Nanobody design against a bacterial tautomerase family protein

Target, a bacterial tautomerase family protein: MPLSKIEVCYSHLPTTVQALMNAVIQAQREVLQIPEHDRHIRYIEHRPEHFWIPPNKSQKYTLIEICMFYGRSIETKKKLYQTLVKNLTELGIPKDDIFILLQEQALENWGIRGGIAASEIDLGFKVEI

Starting nanobody, numbered sequentially along the chain like the target: QVQLQESGGGLVQAGGSLRLSCAASGYTGGFFNMGWYRQAPGKEREFVAAIFLGGIIYYADSVKGRFTISRDNAKNTVYLQMNSLKPEDTAVYYCAAEAFTGDERIYWGQGTQVTVSS

All structures and effects described here are computed predictions, and none has been measured.

Scoring of the first candidate, Y58N/E98W, places it far below the starting design. The binder's Tyr58, in CDR2, originally rests on target Ala19, while its Glu98, in CDR3, hydrogen-bonds to target His12, Thr16 and the backbone of Leu13. Tryptophan is much bulkier and lacks the carboxylate that accepts such bonds, which may explain the result. However, the variant cannot be placed reliably on the target, and neither swap is tested alone.

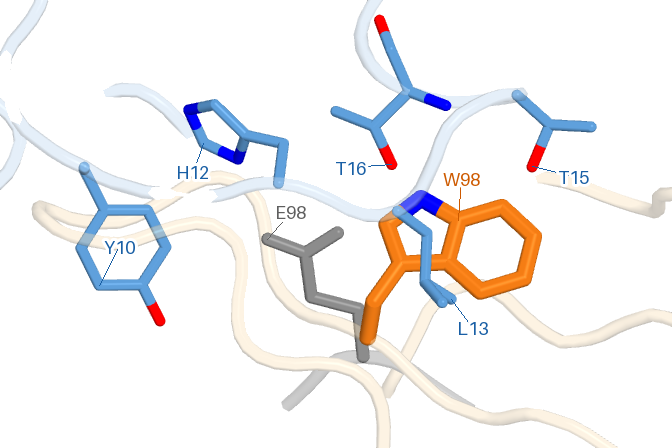
E98W laid onto the earlier design's pose near target His12, Leu13 and Thr16, with the old side chain gray, the new one orange and target residues blue. Dashes in these pictures mark polar contacts in a single prediction; the text follows the consensus of the predictions, so the two can differ.

When introduced into CDR1, G30N improves predicted binding and becomes the incumbent. Neither residue makes steady contact with the target. Elsewhere, binder Phe32 gains target Ile93 and binder Ile56 gains target Glu90 and Leu91, while binder Phe100 loses target Lys60 and Gly92. Replacing a flexible glycine may alter how the loop sits, but no direct contact explains the gain.

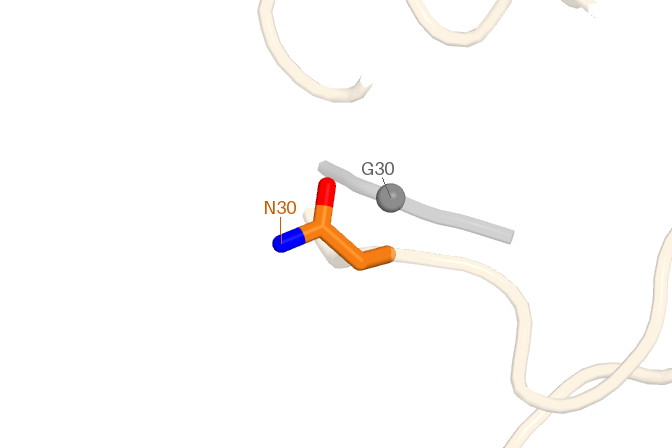
G30N, with no target residue close enough to be drawn.

With F52Y in CDR2, binding is expected to fall below that of the incumbent. Binder Phe52 lies against Thr16, Ala19 and Leu91, all on target helices. Tyrosine adds a hydrogen bond to Thr16 but gives up Ala19, and binder Asn33 loses its bond to target Thr15. The hydroxyl appears to cost more than it returns in this setting.

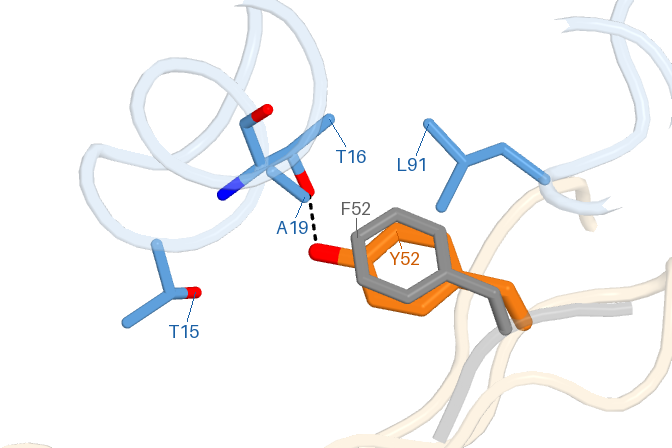
F52Y beside target Thr15, Thr16, Ala19 and Leu91.

N33P/Y58F is likely a setback. Binder Asn33, in CDR1, hydrogen-bonds to target Thr15 and Thr16, whereas proline has no polar side chain and only grazes Thr16. At binder position 58, phenylalanine keeps target Ala19 but drops the contact that tyrosine has with target Gln18. Either loss could matter, as could proline's constraint on the backbone.

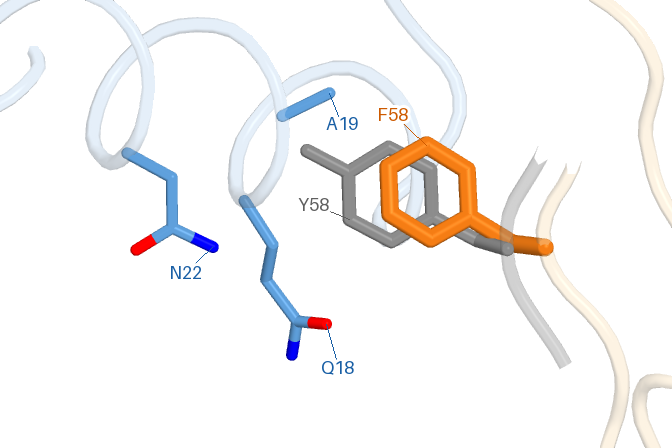
Y58F beside target Gln18, Ala19 and Asn22.

For the I56T/R105L candidate, predicted affinity rises sharply, making it the incumbent. Binder Thr56, in CDR2, keeps isoleucine's contact with target Leu91 and adds a hydrogen bond to the backbone of target Glu90. Binder Leu105, in CDR3, stays against target Tyr10 but gives up arginine's bonds to that residue and to target Gln59. Binder Glu98 also gains a salt bridge with target Lys60, and binder Tyr37 a bond to target Thr15. Removing a positive charge near Lys60 may help, though the two swaps share the credit.

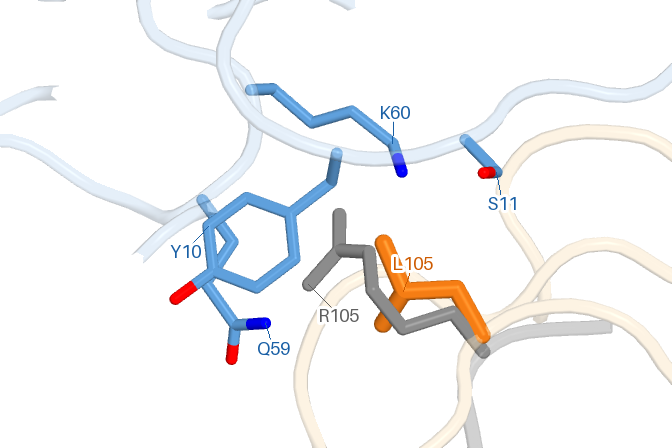
R105L beside target Tyr10, Ser11, Gln59 and Lys60.

Scoring of F52Y on this new background places it far below the incumbent. Tyrosine again bonds to target Thr16 and lets go of target Ala19. Binder Asn33 again loses its bond to target Thr15, and now its contact with target Leu13 too. The repetition suggests that the hydroxyl disturbs the arrangement around Asn33.

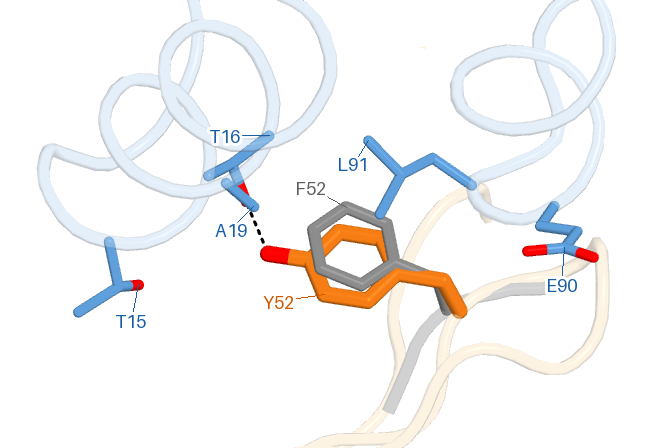
F52Y among target Thr15, Thr16, Ala19, Glu90 and Leu91.

When introduced together, F32Y/A96P greatly impair predicted binding. Binder Phe32, in CDR1, reaches target Lys60, Leu91, Gly92 and Ile93. Tyrosine gains a hydrogen bond to target His12 but loses Lys60 and Ile93, so its hydroxyl may draw the ring away from a good nonpolar fit. Binder Pro96 touches target Leu13 as alanine does, although it could also strain the base of CDR3.

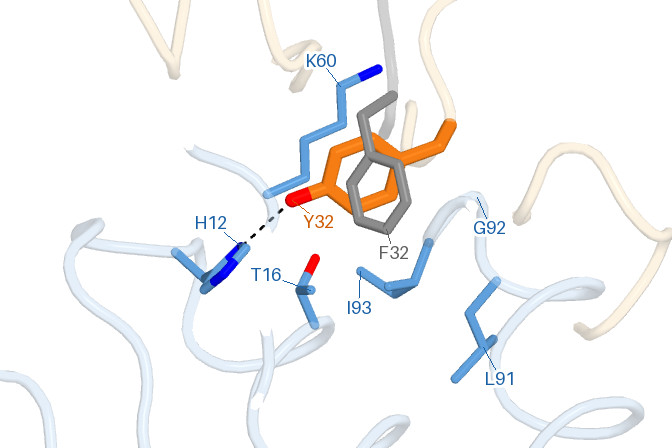
F32Y among target His12, Lys60, Leu91, Gly92 and Ile93.

With F32W/G54D, binding is expected to drop steeply, and no dependable complex emerges. In the incumbent, binder Gly54, in CDR2, makes a backbone-to-backbone hydrogen bond with target Leu91. Aspartate restricts that backbone and brings a negative charge toward target Glu90, while tryptophan may be too large for the space binder Phe32 fills. Both explanations remain guesses.

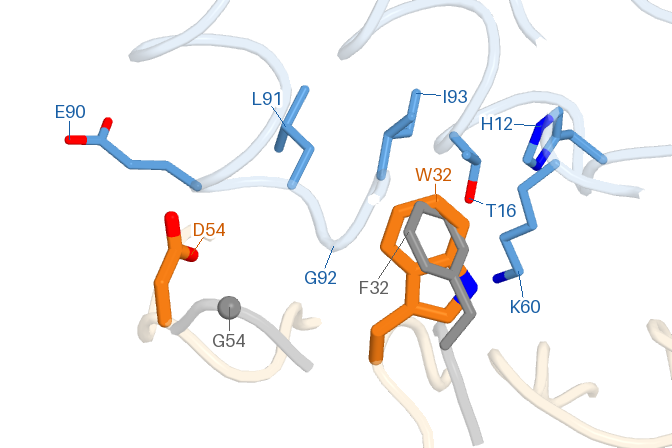
F32W and G54D near target Lys60, Glu90, Leu91, Gly92 and Ile93.

Y58L/T101R is likely an improvement and takes over as the incumbent. Binder Leu58 covers target Ala19 as tyrosine does, so an aromatic ring seems unnecessary there. Binder Arg101, in CDR3, loses threonine's hydrogen bond to target Gln59 and only brushes it. The gains appear next door, where binder Thr56 forms a backbone-to-backbone bond with target Glu90 and binder Phe100 reaches target Ser58. The benefit may therefore be indirect, and it cannot be assigned to either swap.

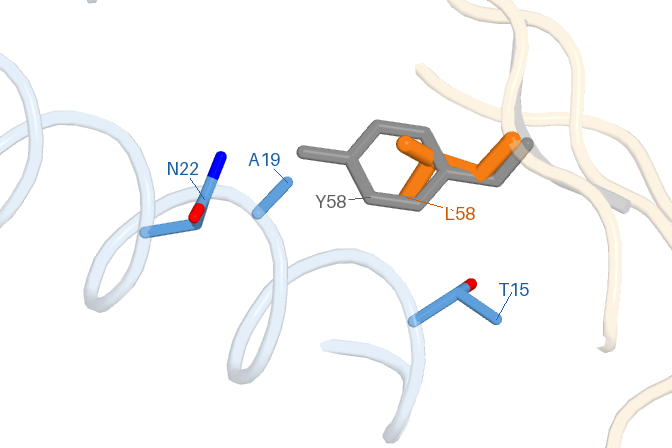
Y58L beside target Thr15, Ala19 and Asn22.

For the E98T candidate, predicted affinity falls. Binder Glu98 ties together target His12, Leu13, Thr16 and Lys60 through hydrogen bonds and a salt bridge. The shorter, neutral threonine keeps only a nonpolar contact with Leu13. The binder shifts on the target, and its Asn33 loses the bonds to target Thr15 and Thr16. This single swap suggests that the glutamate positions the surrounding interface.

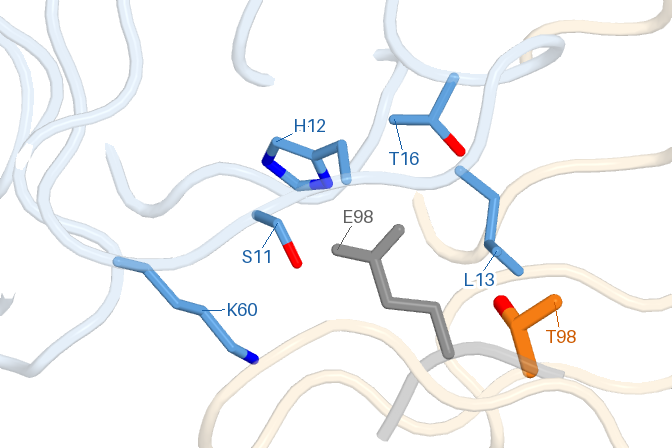
E98T among target Ser11, His12, Leu13, Thr16 and Lys60.

Scoring of N33M/F52Y places it about level with the incumbent, which stays. Binder Met33 gives up asparagine's bonds to target Thr15 and Thr16 and only skims target Leu13. Binder Tyr52 once more trades target Ala19 for a bond to Thr16, this time with no net penalty. Tyrosine may be easier to accommodate without Asn33 bonding to the same threonine, though the background has also changed since it was tried alone.

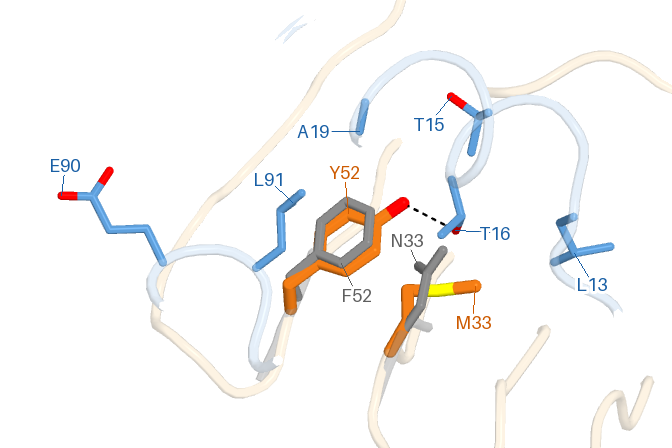
N33M and F52Y near target Leu13, Thr15, Thr16, Ala19 and Leu91.

When introduced into the binder, N33M/D103P has little effect on predicted binding and is not kept. Binder Met33 leans on target Leu13 without bonding to the threonines, and binder position 103, in CDR3, has no lasting target contact as either residue. Contacts with target Pro14, Thr15 and Ala19 are also lost elsewhere. The contacts do not explain the even result, but Asn33's hydrogen bonds are apparently replaceable.

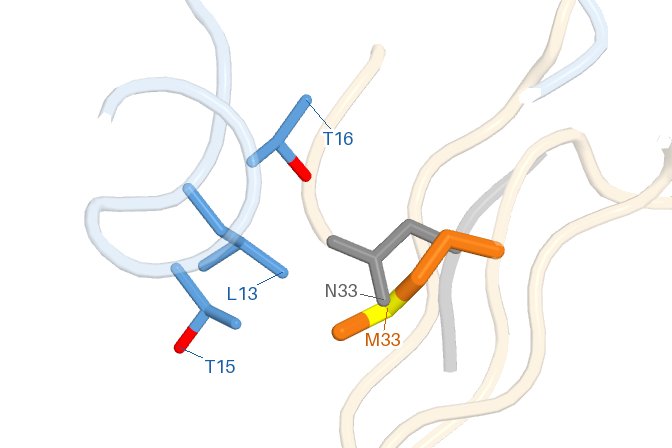
N33M beside target Leu13, Thr15 and Thr16.

With G102Y/I106N in CDR3, binding is expected to weaken greatly. Binder Tyr102 reaches target Tyr10, Pro48 and Gln59 but loses glycine's backbone bond to Gln59. Binder Ile106 spans the target loop at Ser11, His12 and Leu13, of which asparagine keeps only Leu13. The new aromatic contacts seem unable to offset the lost bond and reduced nonpolar cover.

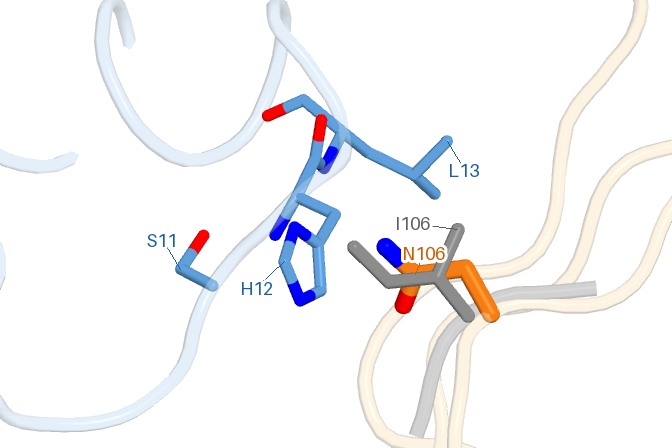
I106N beside target Ser11, His12 and Leu13.

A50Y/G102S is likely a large setback. Binder Tyr50, in CDR2, still touches target Thr15, but the binder shifts and its Asn33 and Tyr37 lose contacts with target Thr15 and Pro14, respectively. The ring may be too big for a space that suits alanine. Binder Ser102 meets target Pro48 and, like tyrosine before it, loses the backbone bond to target Gln59, so either swap may be responsible.

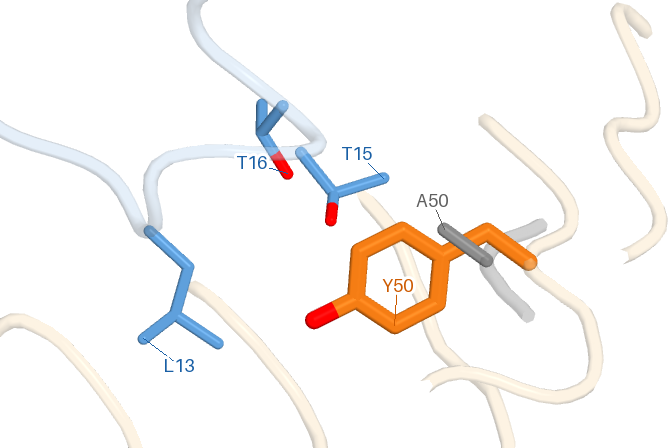
A50Y beside target Leu13, Thr15 and Thr16.

For the N33W/F100I candidate, predicted affinity falls steeply, and its placement on the target is too uncertain to read new contacts. In the incumbent, binder Phe100 lies against target Ser58, Lys60 and Pro94, a surface that isoleucine may cover less well. Tryptophan at binder position 33 could crowd target Leu13, Thr15 and Thr16, where the slimmer, flexible methionine is tolerated.

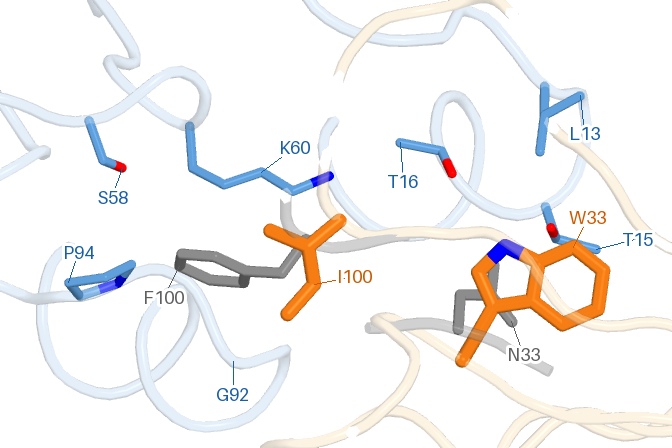
N33W and F100I near target Leu13, Thr15, Thr16, Ser58, Lys60 and Pro94.

Scoring of L58I/E98D places it far below the incumbent. Binder Ile58 makes only marginal contact with target Ala19. Binder Asp98 preserves the hydrogen bonds to target His12, Leu13 and Thr16 but loses the salt bridge to target Lys60, plausibly because it is one carbon shorter. Both swaps conserve chemistry, which suggests that reach and shape matter at one or both positions.

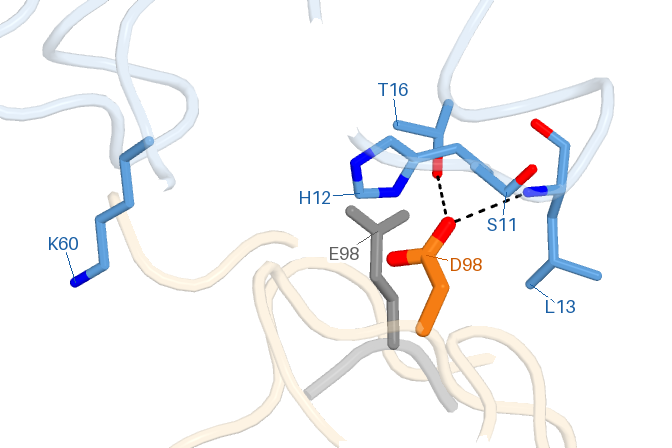
E98D among target Ser11, His12, Leu13, Thr16 and Lys60.

The best design overall carries G30N/I56T/Y58L/T101R/R105L. It is predicted to bind far better than the start, with a confidently modelled interface.

Final sequence: QVQLQESGGGLVQAGGSLRLSCAASGYTGNFFNMGWYRQAPGKEREFVAAIFLGGTILYADSVKGRFTISRDNAKNTVYLQMNSLKPEDTAVYYCAAEAFRGDELIYWGQGTQVTVSS

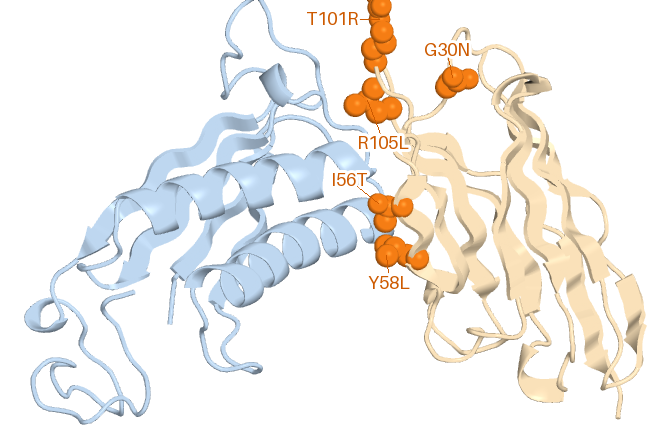
The whole final complex, with the target pale blue, the binder pale orange and side chains that differ from the start as orange spheres.

Against this target, the predictions favor a glutamate at binder position 98, long enough to link target His12, Leu13 and Thr16 with Lys60. Around it, they favor nonpolar cover from the binder: Phe32 over target Leu91 to Ile93, Phe52 and Leu58 at target Ala19, Phe100 against target Lys60 and Pro94, Leu105 on target Tyr10, and Ile106 and Trp108 on target Leu13. Small residues appear to suit the target's exposed backbone and loop edges, with binder Gly54, Thr56 and Gly102 bonding to target Leu91, Glu90 and Gln59, respectively. Binder Asn33 and Tyr37 hold target Thr15, although methionine is tolerated at 33, and binder Asn30 helps without steady contact.

The predictions disfavor shortening binder Glu98 and placing tyrosine at 52 while Asn33 is present. Candidates with larger rings at binder positions 32, 33, 50 or 98, or without Gly54 or Gly102, also fare badly, though that evidence comes entirely from paired swaps. An added hydrogen bond appears to be a poor trade when it displaces contacts that already fit.